# Shaping a minibinder for bacterial superoxide dismutase

The target was a bacterial Mn/Fe superoxide dismutase: MTYCDKSNQTSYPFVLPNLPYEKESFKPHFTAETFEYHHGKHHNAYVQNLNNLLKDKEELQKKNLEEIIDWSSQNQNIAIFNNAAQVWNHTFFWHSIKPNGGGKPSGKILKQINEDFGSFEEFCEQFKAEATGQFGSGWAWLVYHNNRLQIVKTANAGTPIANGMQPLLACDVWEHAYYIDYRNKRPDYVDIFIKHMINWEFVENNLTK

The starting minibinder had this sequence: DLKYLIFDAFDNASESIQQAIHEARFEGERLGGDHPEAKRVVAELKRLLLAARQSFFRALELVD

A model of the two together, with the target as the first chain:
Amino acid sequence: MTYCDKSNQTSYPFVLPNLPYEKESFKPHFTAETFEYHHGKHHNAYVQNLNNLLKDKEELQKKNLEEIIDWSSQNQNIAIFNNAAQVWNHTFFWHSIKPNGGGKPSGKILKQINEDFGSFEEFCEQFKAEATGQFGSGWAWLVYHNNRLQIVKTANAGTPIANGMQPLLACDVWEHAYYIDYRNKRPDYVDIFIKHMINWEFVENNLTK
Amino acid sequence: DLKYLIFDAFDNASESIQQAIHEARFEGERLGGDHPEAKRVVAELKRLLLAARQSFFRALELVD
């Protein structure tokens, strides 16, 4: 079972995937500089660290990325887990956003939001509260689990797939995700994420797969 | 790249401190219920993370 084909690279050596859009495409909400650092430096470093950790581990080199995350979680290998999960999480994040995204979705995801949260507006309020309220660096997620949508937050490299939860949407709230353009104003970043960035087609596909 | 070095330093500090918070909470639960010493350790580790975040903000202002 695969949680996300786009994020689940098949085997070592893992690579930094290309961004699905130009670095300049999120103006006026983000400058290209944020992506130059977030993708070109931070995500890239997780890839390089992961490959270095795996270079002498032939059995792990045969596994896909989601299998490495599961193995490292179960075997309490924190270094491999953190780097493998962050490689996976960041790829998922790049597909969770798109230029001129956000706003109110349509389709099955909207129906499910209405059923599980009451309204789209209630979902937005709860998602903002969770993303803003993540203490320290981490992630906020929309997941499908136990036949309902849930909002979860994870510290550091934490990821819902380590707990058997199907992720639909990721919002990176590590300081490196927003500080260049938003400084200490995480709530403003999260507003922009909801209003202008969410890739609802990706969310719909994750829900209906 | 000084900007990346500052981000990397804070990313690593935050990761380590939040892991320590998680471990302190887990140890407190393992020792049975309401463990005041574990709660005090968690509170001090949270204070440490907030202080590190303030230093991170100041350092970035020097290079922006």
């Amino acid at each position: 079972m695969t949680y996300c084909d786009k994020s689940n690279q098949t085997s070592y050596p893992f690579v930094l995937p290309n961004l699905p859009y130009e670095k300049e495409s999120f103006k006026p909400h983000f400058t290209a500089e944020t992506f130059e650092y977030h993708h070109g430096k931070h995500h890239n470093a997780y890839v390089q660290n992961l490959n270095n950790l795996l270079k002498d581990k032939e059995e792990l080199q045969k596994k896909n990325l989601e299998e490495i995350i599961d193995w490292s979680s179960q075997n309490q290998n924190i270094a491999i887990f953190n780097n493998a999960a962050q490689v996976w999480n960041h790829t998922f994040f790049w597909h969770s956003i798109k230029p001129n995204g956000g706003g109110k979705p349509s389709g099955k995801i909207l129906k499910q939001i209405n059923e599980d949260f009451g309204s789209f507006e209630e979902f937005c309020e709860q998602f903002k509260a969770e993303a803003t309220g993540q203490f320290g660096s981490g992630w906020a997620w929309l997941v499908y689990h136990n036949n309902r949508l849930q909002i979860v937050k994870t510290a550091n490299a934490g990821t819902p797939i380590a707990n058997g939860m199907q992720p639909l949407l990721a919002c990176d709230v590590w300081e490196h995700a927003y500080y260049i353009d938003y400084r200490n104003k995480r709530p403003d970043y999260v507003d922009i994420f909801i209003k202008h960035m969410i890739n609802w087609e990706f969310v719909e596909n994750n829900l209906t797969k | 790249d000084l900007k990346y070095l500052i981000f990397d330093a804070f990313d690593n500090a935050s990761e380590s401190i939040q892991q320590a918070i998680h471990e302190a909470r887990f140890e407190g639960e393992r020792l049975g219920g309401d463990h005041p010493e574990a709660k005090r350790v968690v509170a001090e580790l949270k204070r440490l993370l907030l202080a590190a975040r303030q230093s991170f903000f100041r350092a970035l202002e020097l290079v922006d």

All structures and binding effects described here were computed, and none was measured.

## The first helix and the target's Asn156 loop

Bearing the Y4S/E15Q replacements, the first candidate was predicted to bind less strongly than the starting design, which remained the baseline. The binder's Tyr4 had rested against the target's Tyr37, Lys41 and His42. The much smaller serine only grazed Tyr37 and Lys41, and the binder's Asp1 also lost its salt bridge to Lys41. Gln15 kept the backbone hydrogen bond that Glu15 had made to the target's Asn156 and added contact with Asn82, so the missing aromatic ring seemed the likelier cause.

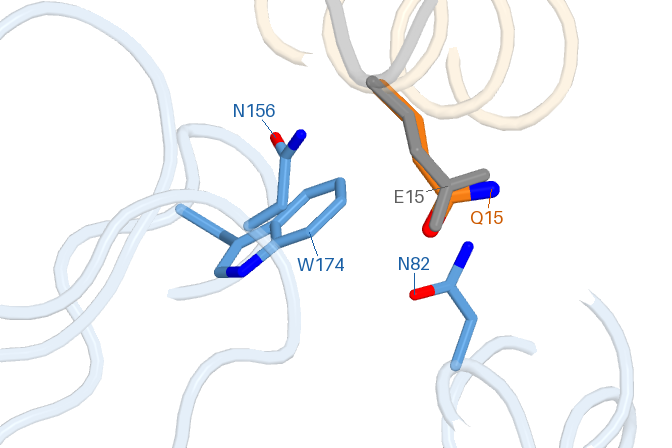
The E15Q replacement, with the old side chain in gray, the new one in orange and the target's Asn82, Asn156 and Trp174 in blue. Here and below, any dashes link polar atoms that lie close in one sampled model; the description keeps to bonds found in a majority of the models.

The Q18L/F56Y candidate looked, in the predictions, like a far worse binder than the baseline. The binder's Gln18 had lain against the target's Gly136 and hydrogen-bonded to Asn156 and the backbone of Ser137, while Phe56 had leaned on the target's Glu175. Leucine replaced a polar tip with a branched hydrocarbon, and tyrosine added a hydroxyl to the ring. The candidate could not be placed reliably on the target, and either change might have been responsible.

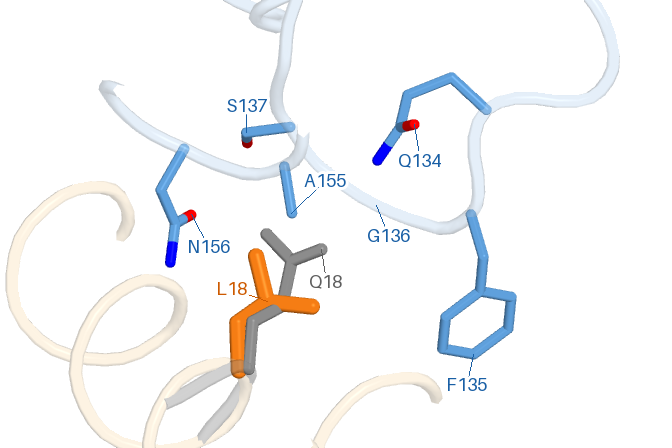
Q18L, laid onto the earlier design's pose, beside the target's Phe135, Gly136, Ser137 and Asn156.

K3N/Q18L was predicted to render the binder far less potent at binding than the baseline. Alongside the same leucine, it removed the binder's Lys3, which had formed a salt bridge with the target's Glu33 and touched Tyr37. Asparagine, being short and neutral, could not supply that charge pair. Again no dependable arrangement emerged. Suspicion fell on the shared Leu18, perhaps for its branched shape, although it was never tried alone.

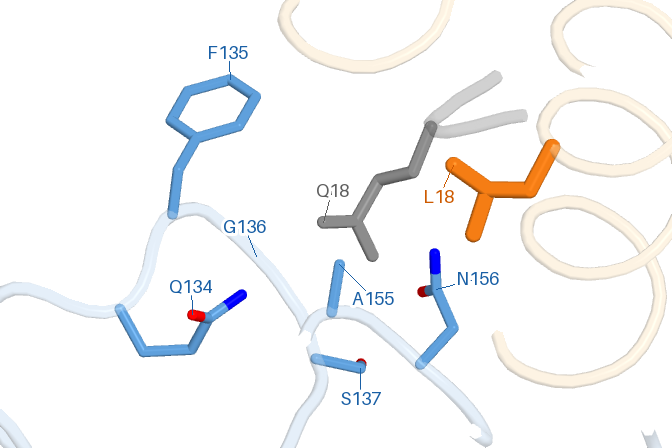
Q18L near the target's Gln134 to Ser137 stretch, Ala155 and Asn156.

## Around the target's Glu175 and His176

The modelled complex between the target and the binder bearing D11W/K46I was far looser than with the baseline. The binder's Asp11 had hydrogen-bonded to the target's His42 and His176 and nestled against Trp174, while Lys46, on the second helix, had lain against the target's Phe135. A small carboxylate is a natural partner for histidines, and a bulky tryptophan plausibly could not fit in its place. With the new geometry uncertain, a cost from Ile46 could not be excluded.

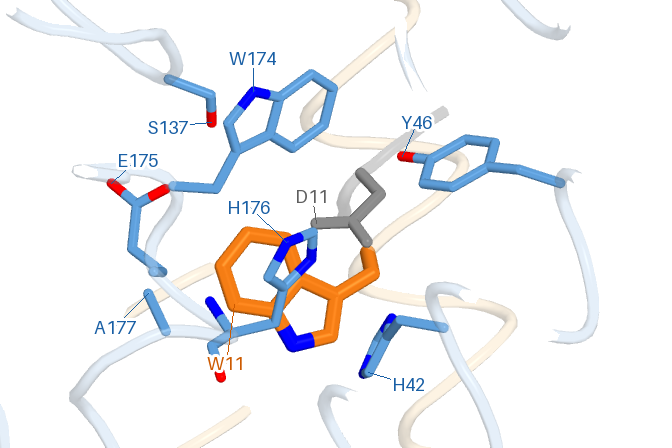
D11W, superimposed on the earlier design's pose, among target residues including His42, Tyr46, Trp174 and His176.

Carrying F10V/F57Y, the binder was expected to bind much less strongly than the baseline. Its Phe10 had covered the target's Glu175, and its Phe57 had met the target's Tyr179 and Asn184. Valine has less reach than phenylalanine and is less comfortable in a helix, while tyrosine needs room and a partner for its hydroxyl. Either could have mattered, but the predicted structure was too uncertain to tell.

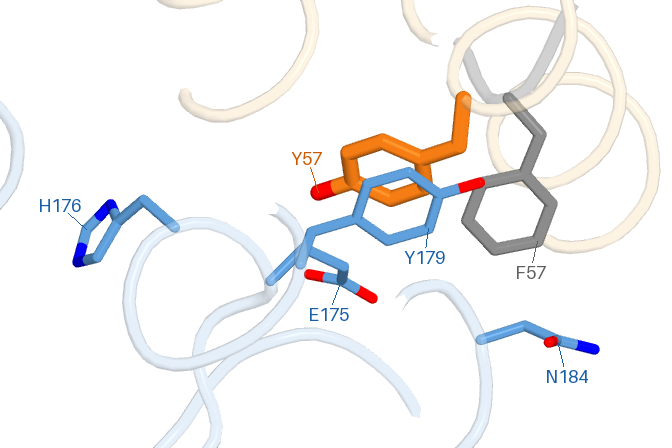
F57Y, laid onto the earlier design's pose, with the target's Glu175, His176, Tyr179 and Asn184.

The D1E/F56H candidate came out of the computation as a far worse binder than the baseline. The binder's Asp1 had hydrogen-bonded to the target's Tyr37 and paired with Lys41, and glutamate preserved its charge on a longer side chain. Histidine was the bigger chemical departure, putting a smaller, more polar ring where the binder's Phe56 had met the target's Glu175. That made it the stronger suspect, though there was no trustworthy structure to check.

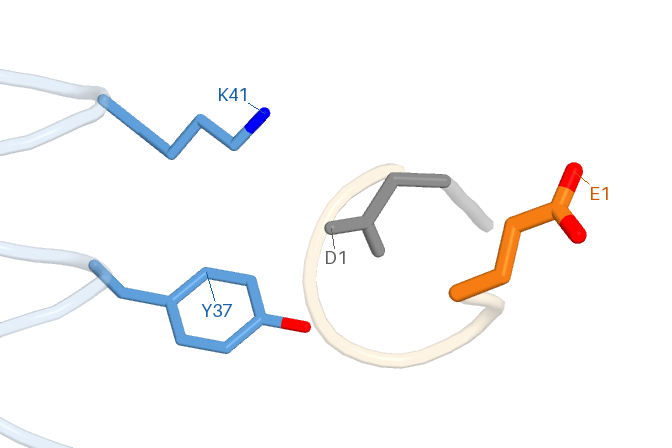
D1E next to the target's Tyr37 and Lys41.

F10Y/Q19V was predicted to leave the binder about as potent at binding as the baseline. The binder's Tyr10 kept a ring against the target's Glu175 and added a hydrogen bond to it. Gln19 had only brushed the target's Ile78 and Asn156, and valine brushed Asn156 alone. Position 10 apparently tolerated another aromatic residue, but the extra hydrogen bond brought no net gain in this pairing, and neither replacement was kept.

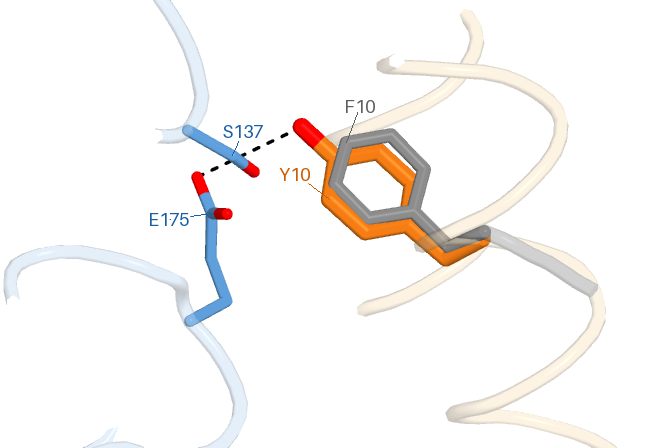
F10Y with the target's Ser137 and Glu175.

## Beside the target's Phe135 and along the first helix

The complex formed with the binder bearing Q18K/K46E was computed to be far looser than with the baseline. Both replacements altered the charge beside the same target loop. One put a positive amine where the binder's neutral Gln18 had met Gly136 and Ser137. The other put a shorter, negative side chain where its Lys46 had met Phe135. Partly burying either new charge could have been costly, but the candidate found no convincing placement that would show this.

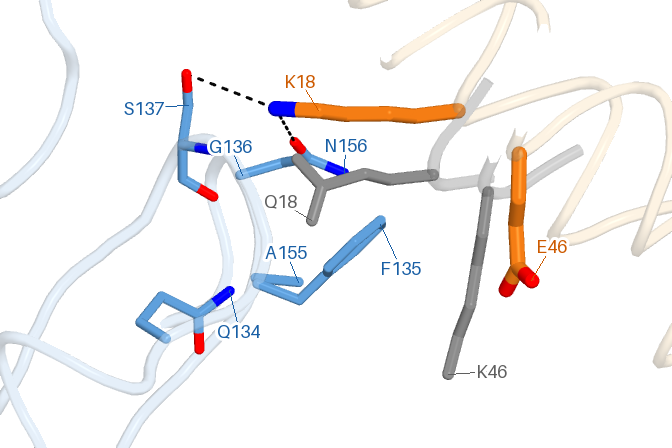
Q18K/K46E near the target's Phe135, Gly136, Ser137 and Asn156.

With E15P/K46V, the binder was predicted to hold the target far less strongly than the baseline. Its Glu15 sat within the first helix and made a backbone hydrogen bond to the target's Asn156. Proline lacks the amide hydrogen that a helix relies on, so it may have distorted this stretch. Valine also offered less reach toward the target's Phe135 than lysine had. The bound arrangement was unresolved, so both explanations remained inferences.

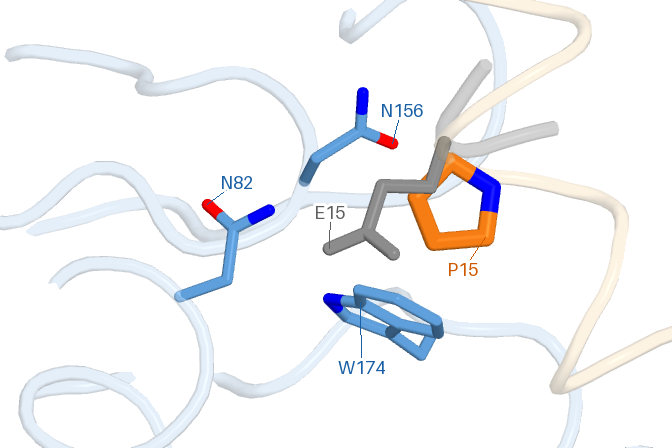
E15P beside the target's Asn82, Asn156 and Trp174.

The D8R/F26A candidate looked like a better binder than the baseline in the predictions. Both positions lay on the binder's first helix, and neither made lasting contact with the target before or after, so the contacts did not explain the gain. An indirect effect was possible, since arginine and alanine both favor helices and D8R made the binder's net charge more positive. The pair was carried forward as the new baseline.

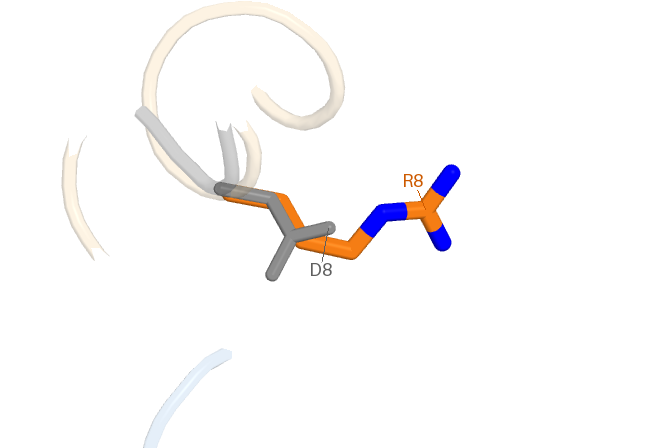
D8R on the binder, with no target residue close enough to be drawn.

## The binder's aromatic face

F7D/F10K was expected to make the binder far less potent at binding than the new baseline. The binder's Phe7 had been tucked among the target's His42, His176, Tyr179 and Ile180, a setting well suited to a large nonpolar ring, with Phe10 against the target's Glu175 a helical turn away. Exchanging both rings for charged side chains probably stripped away central packing. Lysine might in principle have paired with Glu175, but no well-defined complex emerged.

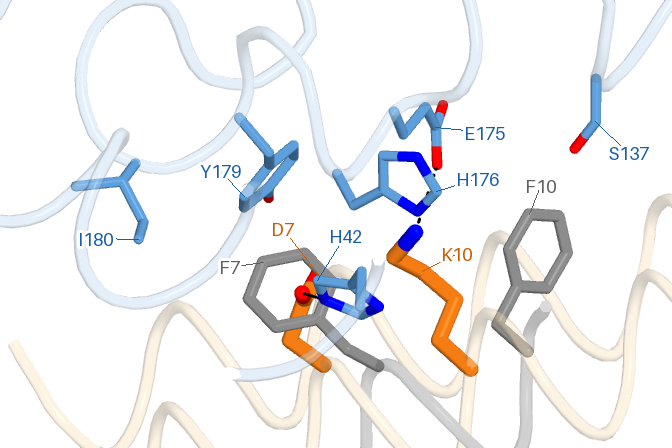
F7D/F10K among the target's His42, Ser137, Glu175, His176, Tyr179 and Ile180.

The predicted complex with the binder bearing K3V/F56Y was far looser than with the baseline. The binder's Val3 still touched the target's Tyr37, but the salt bridge to Glu33 was gone. Tyr56 made no consistent contact with the target, and the binder's neighboring Phe57 came to rest on Glu175 instead. Both positions had now changed repeatedly in poorly ranked candidates, which suggested that the lysine and the plain phenyl ring were worth keeping, without separating their contributions.

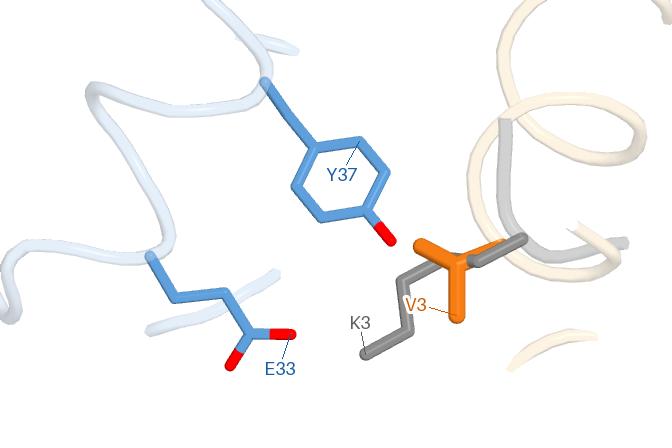
K3V beside the target's Glu33 and Tyr37.

## Near the target's Asn82 and Asn156

Bearing D1E/Q18H, the binder was computed to bind less strongly than the baseline. Its Glu1 lay against the target's Tyr37 and hydrogen-bonded to it, just as Asp1 had. His18 touched the target's Ala155 and Asn156 but lacked glutamine's hydrogen bonds to Ser137 and Asn156. Nearby, the binder's Glu15 left the target's Trp174 and hydrogen-bonded to Asn82. Position 18 seemed the likelier source of the loss, perhaps because the rigid ring did not fit well enough to repay the bonds it gave up.

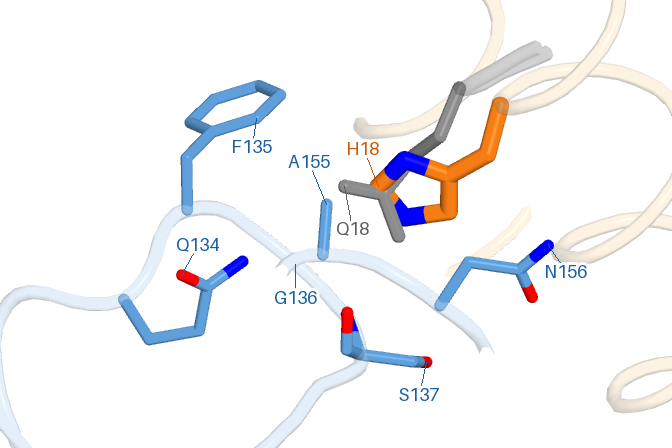
Q18H with target residues including Phe135, Ser137, Ala155 and Asn156.

The Q19E/P36E candidate appeared, by prediction, to be neither a better nor a worse binder than the baseline. Binder position 19 traded contact with the target's Ile78 for a hydrogen bond to Asn82, while position 36 stayed out of the interface. The binder's Glu15 again shifted from the target's Trp174 to Asn82, and its Asp11 settled against the target's His176. These small gains and losses may have cancelled out, and the baseline stayed as it was.

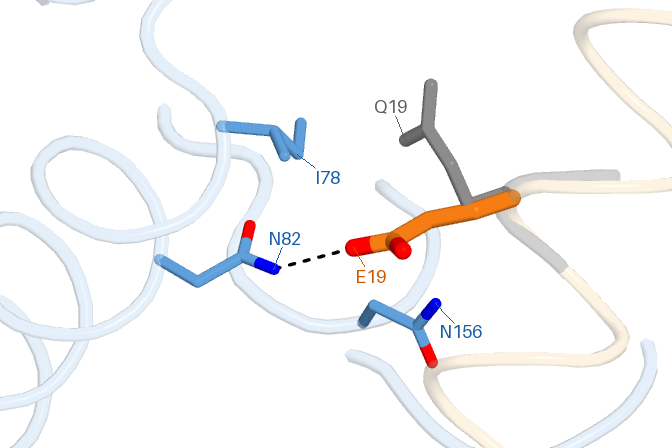
Q19E near the target's Ile78, Asn82 and Asn156.

Q18M/L60M was predicted to render the binder more potent at binding than the baseline. The binder's Met18 gave up glutamine's hydrogen bonds but lay against the target's Phe135 as well as Asn156. Flexible, unbranched and uncharged, methionine may have fitted against that ring in a way that leucine, lysine and histidine could not. Met60 kept leucine's contact with the target's Tyr179, which the binder's Phe56 now also reached, and the binder's Phe7 gained contact with the target's Tyr37. Neither methionine could be credited alone, and both were kept.

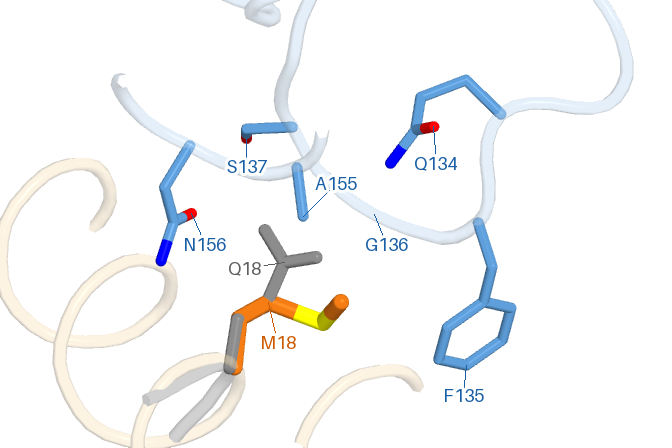
Q18M beside the target's Phe135, Gly136, Ser137 and Asn156.

## The whole interface

That candidate was the best overall. It combined D8R/Q18M/F26A/L60M, had a confidently modelled interface and was predicted to bind far better than the starting design.

Its sequence was: DLKYLIFRAFDNASESIMQAIHEARAEGERLGGDHPEAKRVVAELKRLLLAARQSFFRAMELVD

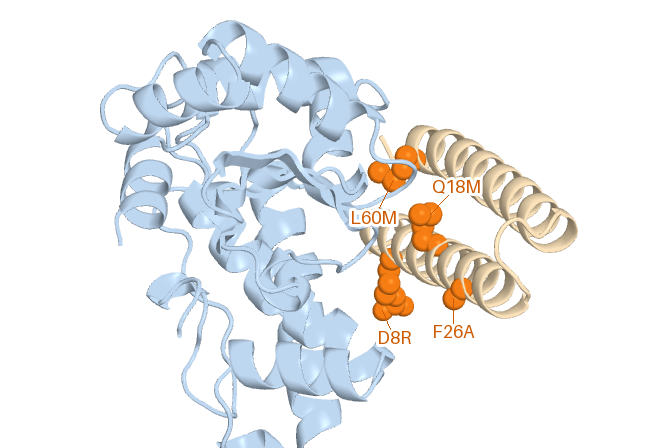
The whole final complex, with the target in pale blue, the binder in pale orange and the side chains changed by D8R/Q18M/F26A/L60M as orange spheres.

## What the target wanted from a binder

Because replacements always came in pairs, preferences at single positions were inferred. At the center, the predictions favored a nonpolar ring at binder position 7, a small acid at 11 for the target's His42 and His176, and phenylalanine or tyrosine at 10 against the target's Glu175. Near the binder's N terminus, they favored an acid at 1 and an aromatic ring at 4 for the target's Tyr37 and Lys41, with lysine at 3 to pair with Glu33.

On the second helix, the favored design kept phenylalanine at 56 and 57 and placed methionine at 60, all around the target's Tyr179. Its Met18, Lys46, Leu49 and Leu50 offered long or nonpolar side chains to the target's Phe135. The binder's Ser14, Arg53 and Asp64 made polar links to the target's Ser137, Glu175 and Arg183, respectively, but were never varied. Its Arg8 and Ala26 were favored together, for reasons the contacts did not reveal.

The predictions argued against shrinking or charging the binder's first-helix aromatics, making its rings at 56 and 57 more polar, or shortening Lys3 or Lys46. They also disfavored candidates with bulk at 11, proline at 15, or leucine, lysine or histidine at 18, where the better-ranked designs had an unbranched, neutral glutamine or methionine.